Nanobody variants against a putative pterin-4-alpha-carbinolamine dehydratase

The target, a putative pterin-4-alpha-carbinolamine dehydratase from Rhodobacterales: MSDILSDEARHLLLEPLLKNGWALAEGRDALVKTYKFDSFVDAFGWMTRVAMWAEKWDHHPAWRNVYKTVEVELWSHDLGGLCAQDAKLARKMDSLICQSC

The starting nanobody, numbered sequentially along its chain: QVQLQESGGGLVQAGGSLRLSCAASGSTSSILVMGWYRQAPGKEREFVAGILRSGTTKYADSVKGRFTISRDNAKNTVYLQMNSLKPEDTAVYYCAVSSDPWAFYHPDDEEEFDYWGQGTQVTVSS

Folding the sequences together gives this model.
């Protein structure tokens, strides 16, 4: 699909995500974020909306849900690091949180 | 506001060359991404080439090795040198610009481009 992000792409695509609660994983070229919701139904609903986009783009997160909390890790397994599609899904995940914004 | 003016289109024989230019005017200080798209009759518009202010380039597979995109940041002008032209390159070529780097890394998301030119016809005869 895409190549591993260049330094230029990292500055242009990742910096906005890092300012919005995403972080780089320690020791791995991956984006991580933990989302907390008011209820389990809210968390699961959000995950369902994300899943629709993940399936459309054929780019799926590594994530886990415990009750109201969802922990997300994004990276491209076949590339061994971050590509533009990871940033695209991260941006979409954030946009789906704010339904009343 | 940004206005885009394409030039350099025309009729050329297969194997020939053309150079397209697109000059941006108006509020150009925020232009980060400049690119070329094309639309053949009855087909959807497709990405051709893109360039960041830094000079980093990207090309569609169908034109790679034959087309070269470049830009003059001082003149806010983007160029497309088209060599070894084929009849299938016949299309209206559009210039587009964006302040959002997303447009460069996801060129199939045409909505990420803020401004579009009127287009210039390129016709390649066999």
């Amino acid at each position: 699909m895409s190549d591993i992000l260049s330094d230029e792409a990292r500055h242009l695509l990742l910096e906005p995500l890092l300012k919005n609660g995403w972080a780089l994983a320690e020791g791995r070229d991956a984006l991580v974020k933990t989302y907390k919701f008011d209820s389990f139904v809210d968390a699961f609903g959000w995950m369902t909306r994300v899943a629709m986009w993940a399936e459309k783009w054929d780019h799926h997160p590594a994530w886990r849900n415990v009750y109201k909390t969802v922990e997300v890790e994004l990276w491209s397994h076949d590339l061994g690091g971050l590509c533009a599609q990871d940033a695209k899904l991260a941006r979409k995940m954030d946009s789906l949180i704010c339904q009343s914004c | 506001q940004v206005q885009l003016q394409e030039s350099g289109g025309g009729l050329v024989q297969a194997g020939g060359s053309l150079r397209l230019s697109c000059a941006a005017s108006g509020s150009t200080s925020s232009i980060l991404v400049m690119g070329w798209y094309r639309q053949a009759p009855g087909k959807e518009r497709e990405f051709v080439a893109g360039i960041l202010r830094s000079g980093t380039t990207k090309y569609a597979d169908s034109v790679k090795g034959r087309f070269t995109i470049s830009r003059d940041n001082a003149k806010n002008t983007v160029y497309l040198q088209m060599n070894s032209l084929k009849p299938e390159d016949t299309a209206v070529y559009y210039c587009a610009v964006s302040s959002d780097p997303w447009a460069f890394y996801h060129p199939d998301d045409e909505e990420e481009f803020d401004y579009w030119g009127q287009g210039t016809q390129v016709t390649v005869s066999s």

None of these binders has been made or tested, and all structures and outcomes are computed predictions.

The first mutation is H106L. In the binder's CDR3, His106 lies against the target's Ala84 and Lys88 and hydrogen-bonds to the Ala84 backbone. Is leucine predicted to favour or disfavour binding?

Result: It favours predicted binding, and this variant becomes the parent, the design on which later mutations are made. Leu106 keeps the packing without the hydrogen bond, while the binder's Tyr105 gains one to the backbone of target Ala9. A nonpolar side chain probably suits the alanine methyl and the lysine's hydrocarbon stem.

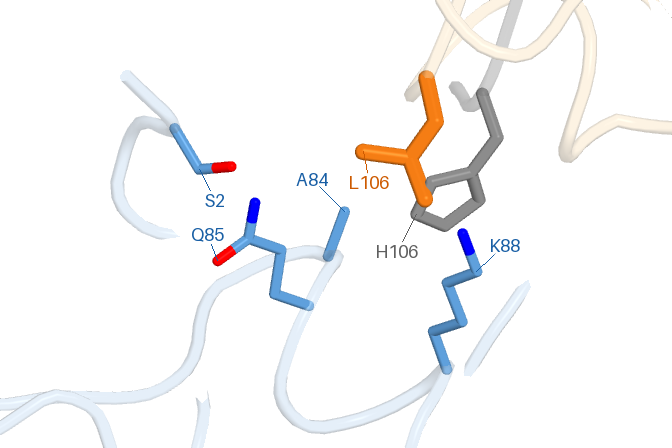
H106L near target Ala84, Gln85 and Lys88, with the old side chain gray, the new one orange and target residues blue. Only one of the repeated predictions is pictured each time, with dashes for its possible hydrogen bonds; only those that persist from model to model count as bonds in the text.

Thr56, in the binder's CDR2, hydrogen-bonds to the target's Glu8. In the model, does T56Y tighten or loosen the complex?

Result: It loosens the modelled complex greatly, and Thr56 stays. No reliable pose emerges. Tyrosine also has a hydroxyl, but may hold it too far out to reach Glu8 in the same way.

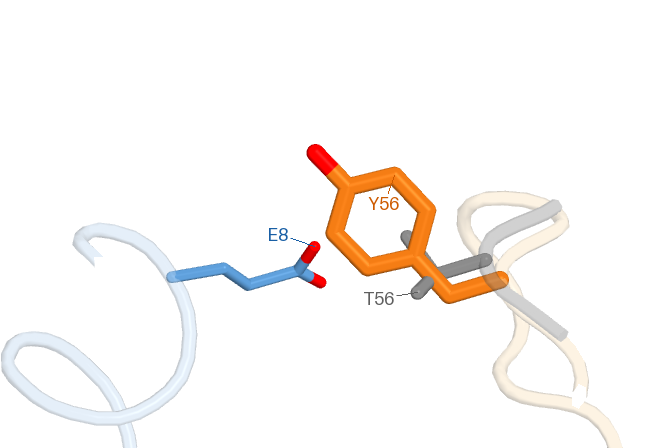
T56Y beside target Glu8.

The binder's Tyr105, in CDR3, covers target Ala9, Leu12 and Leu13 and hydrogen-bonds to the Ala9 backbone. Does Y105V leave predicted binding better or worse than the parent's?

Result: Far worse, so the mutation is dropped. The model cannot place the binder with confidence. Valine is hydrophobic, but probably too short to cover this stretch of helix as a ring does.

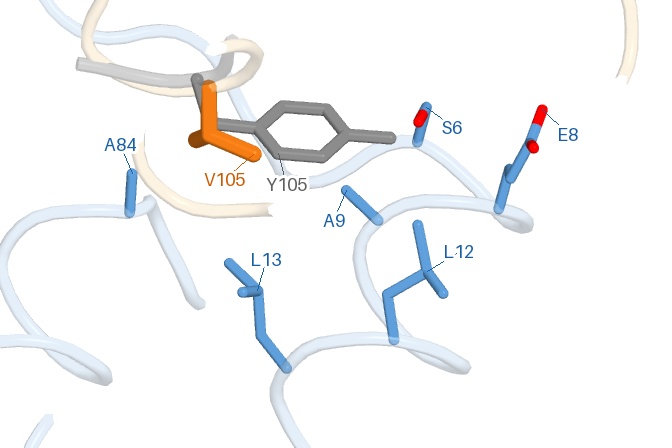
Y105V with target Ala9, Leu12, Leu13 and their neighbours.

Asp100, in the binder's CDR3, forms a salt bridge with target Arg91 in the parent. Claim: D100S is a better predicted binder. Agree or disagree?

Result: Agree, it is predicted to bind better and becomes the parent. Ser100 makes no consistent contact with the target, so the contacts do not explain the gain. One possibility is that a small, neutral residue sits more easily in this acid-rich loop.

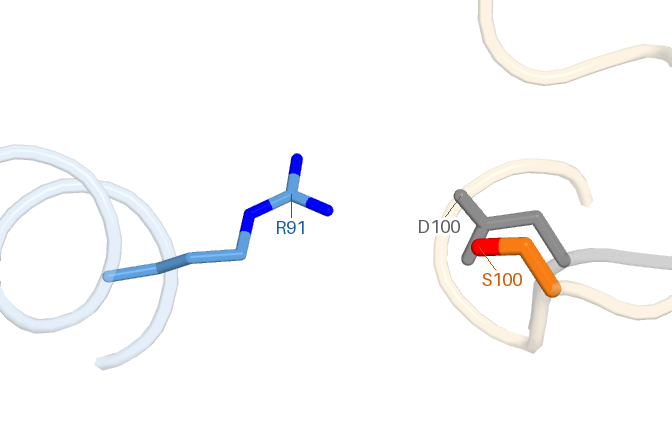
D100S beside target Arg91.

In CDR2, the binder's Leu52 rests against target Glu8 and Leu12. Should L52V favour or disfavour binding in the prediction?

Result: It disfavours predicted binding, and leucine is retained. Val52 only grazes Glu8 and no longer meets Leu12, which suggests that leucine's extra length is needed to reach the helix.

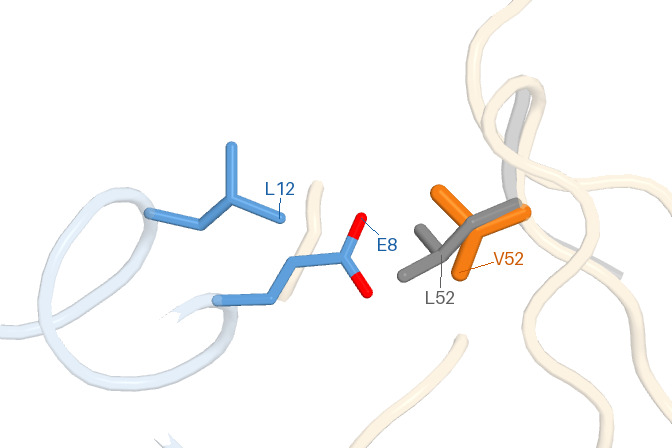
L52V with target Glu8 and Leu12.

The binder's Leu106 sits against target Ala84 and Lys88. Does L106W tighten or loosen the modelled complex?

Result: Neither; predicted binding is about the same, and the parent stands. Trp106 lies on Gln85 and Lys88 and leaves Ala84, while the binder's Tyr105 loses its hydrogen bond to Ala9. The site seems to have room for a large ring without rewarding it.

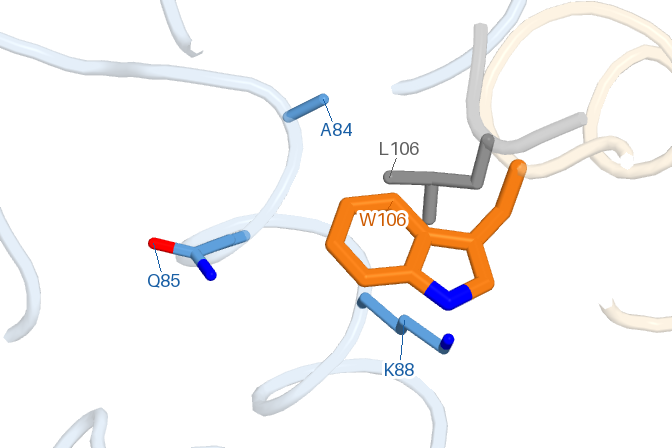
L106W with target Ala84, Gln85 and Lys88.

Y105F removes the hydroxyl from the binder's Tyr105, which bonds to the target's Ala9 backbone and packs against Ala9, Leu12 and Leu13. Is binding expected to be better or worse?

Result: Neither; predicted binding looks about equal, and tyrosine stays. Phe105 keeps the same packing without the hydrogen bond. Set beside the valine variant, this suggests that the ring matters much more than the hydroxyl.

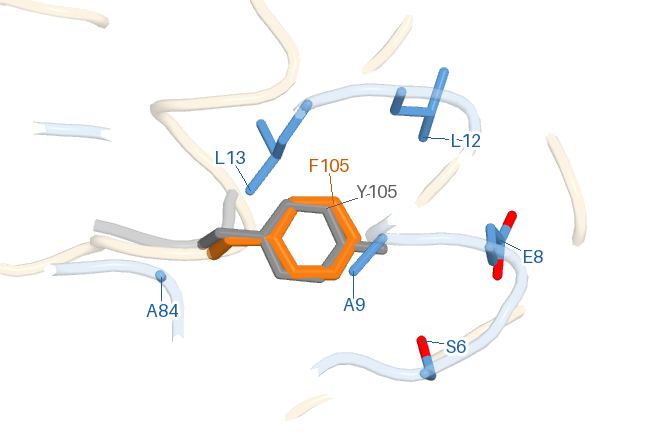
Y105F with target Ala9, Leu12, Leu13 and nearby residues.

Trp102, in the binder's CDR3, nestles among target Leu13, Ala87, Lys88 and Arg91. Claim: W102F improves on the parent's predicted binding. Agree or disagree?

Result: Agree, the model has it binding better, and it is the new parent. Phe102 touches the same residues, and the binder's Glu111 gains a salt bridge to Lys88. The smaller ring may fit between the helices more comfortably and let the loop settle closer to the lysine.

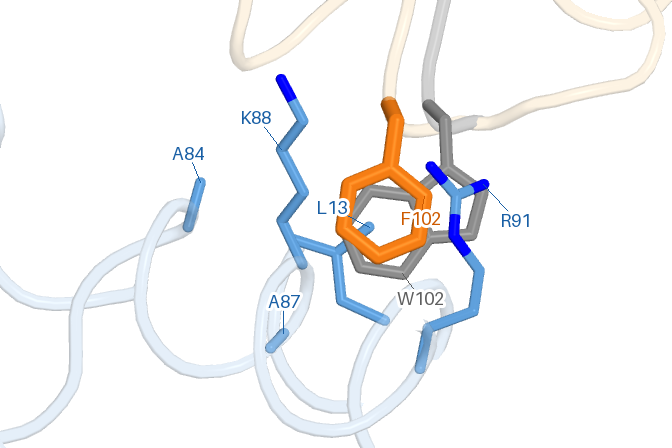
W102F among target Leu13, Ala84, Ala87, Lys88 and Arg91.

The binder's Asp109, also in CDR3, forms a salt bridge with target Lys88. Would D109V be predicted to favour or disfavour binding?

Result: It disfavours binding in the model and is not kept. Val109 merely brushes Lys88. The likely cost is giving up a charge pair with almost no packing in return.

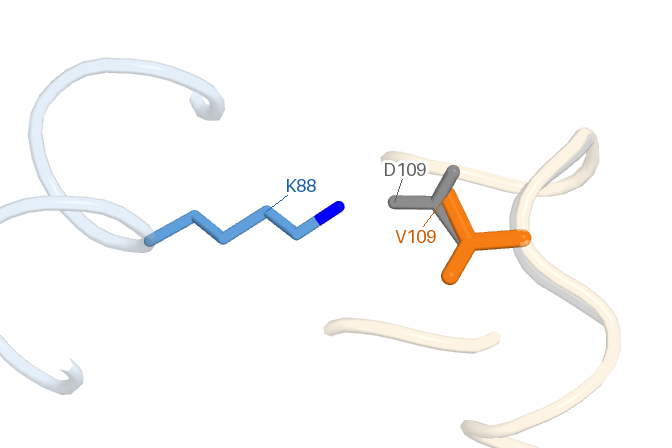
D109V beside target Lys88.

The binder's Phe102 fills the space bounded by target Leu13, Ala87, Lys88 and Arg91. Does F102S tighten or loosen the computed complex?

Result: It loosens the computed complex severely, so Phe102 remains. No dependable binding pose is found. A small polar serine would probably leave this largely hydrocarbon-lined space unfilled.

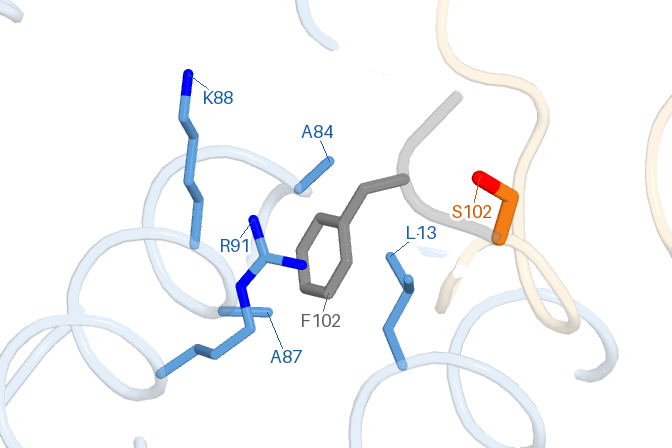
F102S laid onto the parent's pose, with target Leu13, Ala87, Lys88 and Arg91.

In the current parent, the binder's Tyr105 lies on target Ala9 and Leu13 and bonds to the Ala9 backbone. Does Y105R make predicted binding better or worse?

Result: Much worse, and the parent is unchanged. The binder's placement becomes uncertain. Arginine has the length that valine lacks, but a flexible, charged chain is probably a poor substitute for a ring on this nonpolar patch.

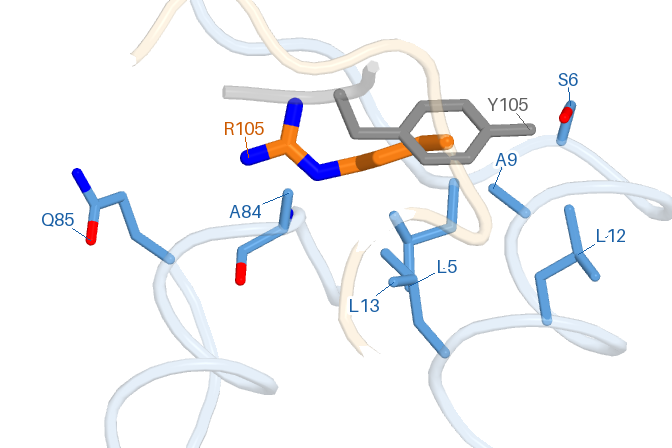
Y105R laid onto the parent's pose, near target Ala9, Leu12 and Leu13.

Glu112, in the binder's CDR3, makes a salt bridge with target Arg91. Claim: E112Q is predicted to bind better than the parent. Agree or disagree?

Result: Disagree; it is predicted to bind worse and is discarded. Gln112 has only a glancing contact with Lys88. The binder's Phe102 also loses touch with Arg91, and its Glu111 loses the bridge to Lys88. Since glutamine is close to glutamate in shape, the charge is probably what holds this part of the loop in place.

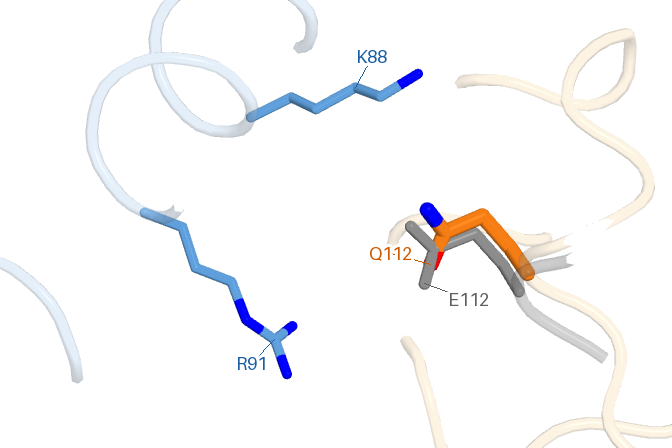
E112Q with target Lys88 and Arg91.

F102V replaces the binder ring that contacts target Leu13, Ala87, Lys88 and Arg91. Does it favour or disfavour modelled binding?

Result: It strongly disfavours modelled binding, and phenylalanine stays. Val102 reaches only Lys88 and Arg91. The binder's Ser100 gains a hydrogen bond to Arg91, but its Glu112 loses the salt bridge there. Hydrophobicity alone seems insufficient without the reach to Leu13 and Ala87.

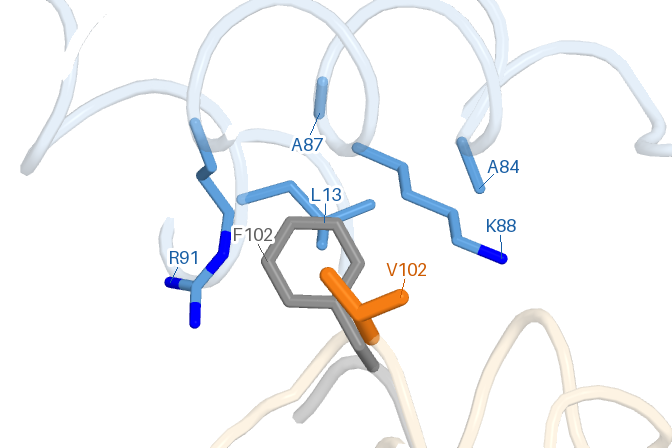
F102V with target Leu13, Ala87, Lys88 and Arg91.

Pro101, in the binder's CDR3, sits against target Leu12 and Leu13. In the model, does P101W tighten or loosen the complex?

Result: It loosens the modelled complex considerably and is set aside. Trp101 touches only Leu12. Elsewhere in the binder, Leu52 comes away from Glu8 and Leu12, and Tyr105 loses its hydrogen bond to Ala9. New contacts from Tyr105 to Leu12 and from Ser100 to Arg91 do not make up for this. The bulky ring may push CDR2 off the helix, and proline's rigidity may also be missed.

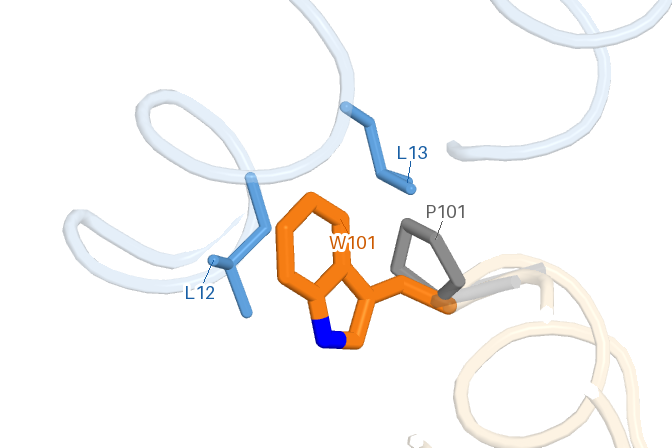
P101W with target Leu12 and Leu13.

The binder's Ser100 makes only slight contact with target Arg91. Is S100L predicted to bind better or worse than the parent?

Result: Far worse in the prediction, so serine is kept. The variant has no trustworthy pose. With serine preferred over both aspartate and leucine, this position may need a small side chain for the sake of the loop's shape.

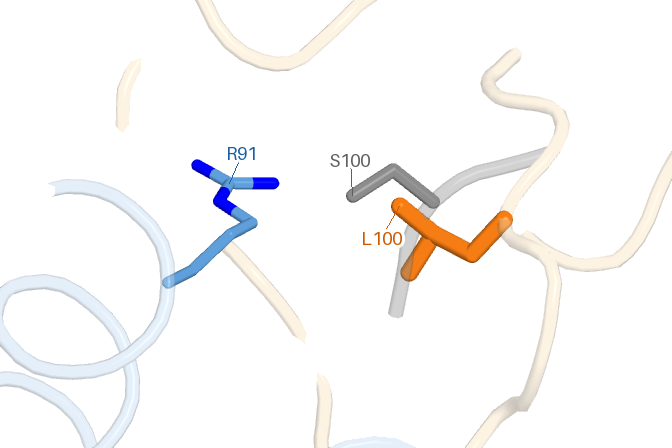
S100L laid onto the parent's pose, beside target Arg91.

D109F replaces the binder's Asp109, a salt-bridge partner of target Lys88. Claim: this variant is a better predicted binder than the parent. Agree or disagree?

Result: Disagree; it is predicted to be about equal, and Asp109 stays. Phe109 spreads over target Trp57, Gln85 and Lys88. The binder's Glu112 gains a salt bridge to Lys88, and its Ser100 a hydrogen bond to Arg91. These contacts plausibly repay the lost charge pair, as valine could not.

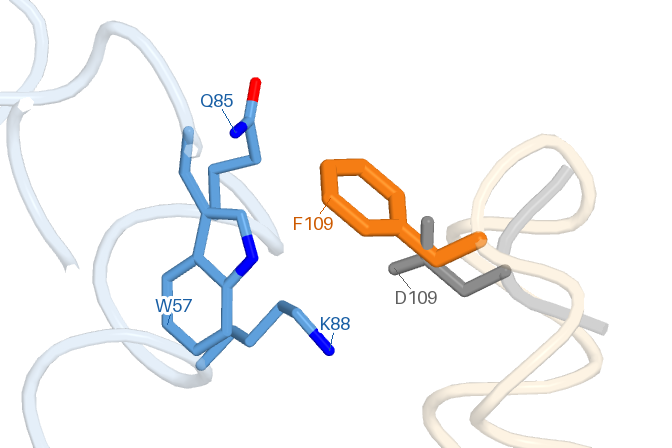
D109F with target Trp57, Gln85 and Lys88.

The binder's Leu106 now lies along target Ala84, Gln85 and Lys88. Is L106P expected to favour or disfavour binding?

Result: It disfavours predicted binding and is not carried forward. Pro106 only skims Ala84 and Gln85. The binder also loses the Tyr105 hydrogen bond to Ala9 and the Glu111 bridge to Lys88. Proline offers less reach than leucine or tryptophan, and its constrained backbone may distort the loop.

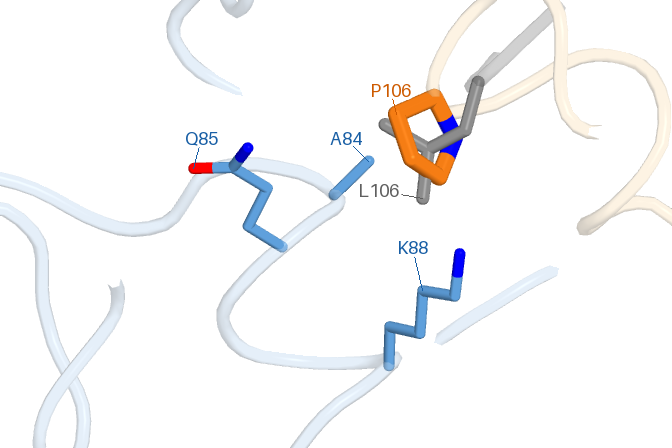
L106P with target Ala84, Gln85 and Lys88.

F102I puts isoleucine where the binder's Phe102 meets target Leu13, Ala87, Lys88 and Arg91. Does it tighten or loosen the predicted complex?

Result: It loosens the predicted complex, though by less than valine or serine, and the parent stands. Ile102 keeps Lys88 and Arg91 but misses Leu13 and Ala87, while the binder's Ser100 gains a hydrogen bond to Arg91. An aromatic ring appears necessary to span the site.

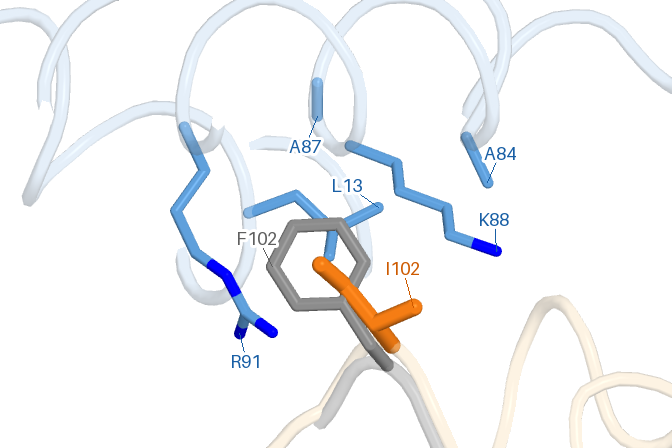
F102I with target Leu13, Ala87, Lys88 and Arg91.

The best design overall is D100S+W102F+H106L, with a confidently modelled interface and far better predicted binding than the start.

Its sequence: QVQLQESGGGLVQAGGSLRLSCAASGSTSSILVMGWYRQAPGKEREFVAGILRSGTTKYADSVKGRFTISRDNAKNTVYLQMNSLKPEDTAVYYCAVSSSPFAFYLPDDEEEFDYWGQGTQVTVSS

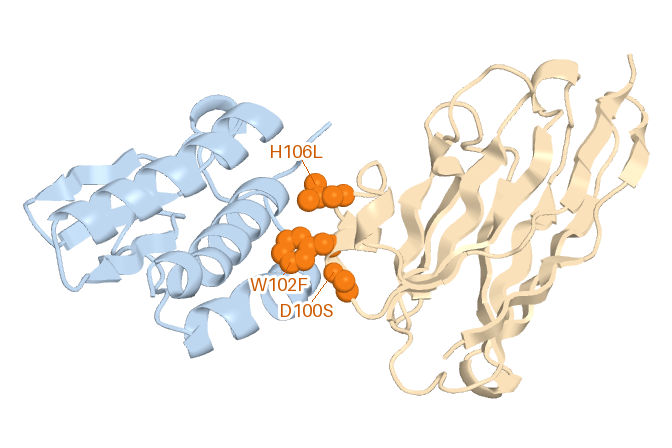
The final complex, with the target pale blue, the binder pale orange and the side chains that differ from the start as orange spheres.

For this target, the predictions favour a binder that covers the nonpolar surface around Ala9, Leu12, Leu13, Ala84 and Ala87 and meets the charged residues beside it. Binder position 102 does best with phenylalanine, ahead of tryptophan, and position 105 wants a ring, either tyrosine or phenylalanine. Leucine or tryptophan serves at 106, compact proline at 101 and small serine at 100.

Toward the target's Lys88 and Arg91, the predictions favour the binder's acidic Asp109, Glu111 and Glu112, although phenylalanine can stand in at 109 and Glu111 was not varied. In CDR2, Leu52 reaches target Glu8 and Leu12, while Thr56 and the unvaried Ser54 hydrogen-bond to Glu8.

The changes to avoid, according to the model, are non-aromatic residues at 102 or 105, added bulk at 56, 100 or 101, valine at 52 or 109, proline at 106 and loss of the charge at 112.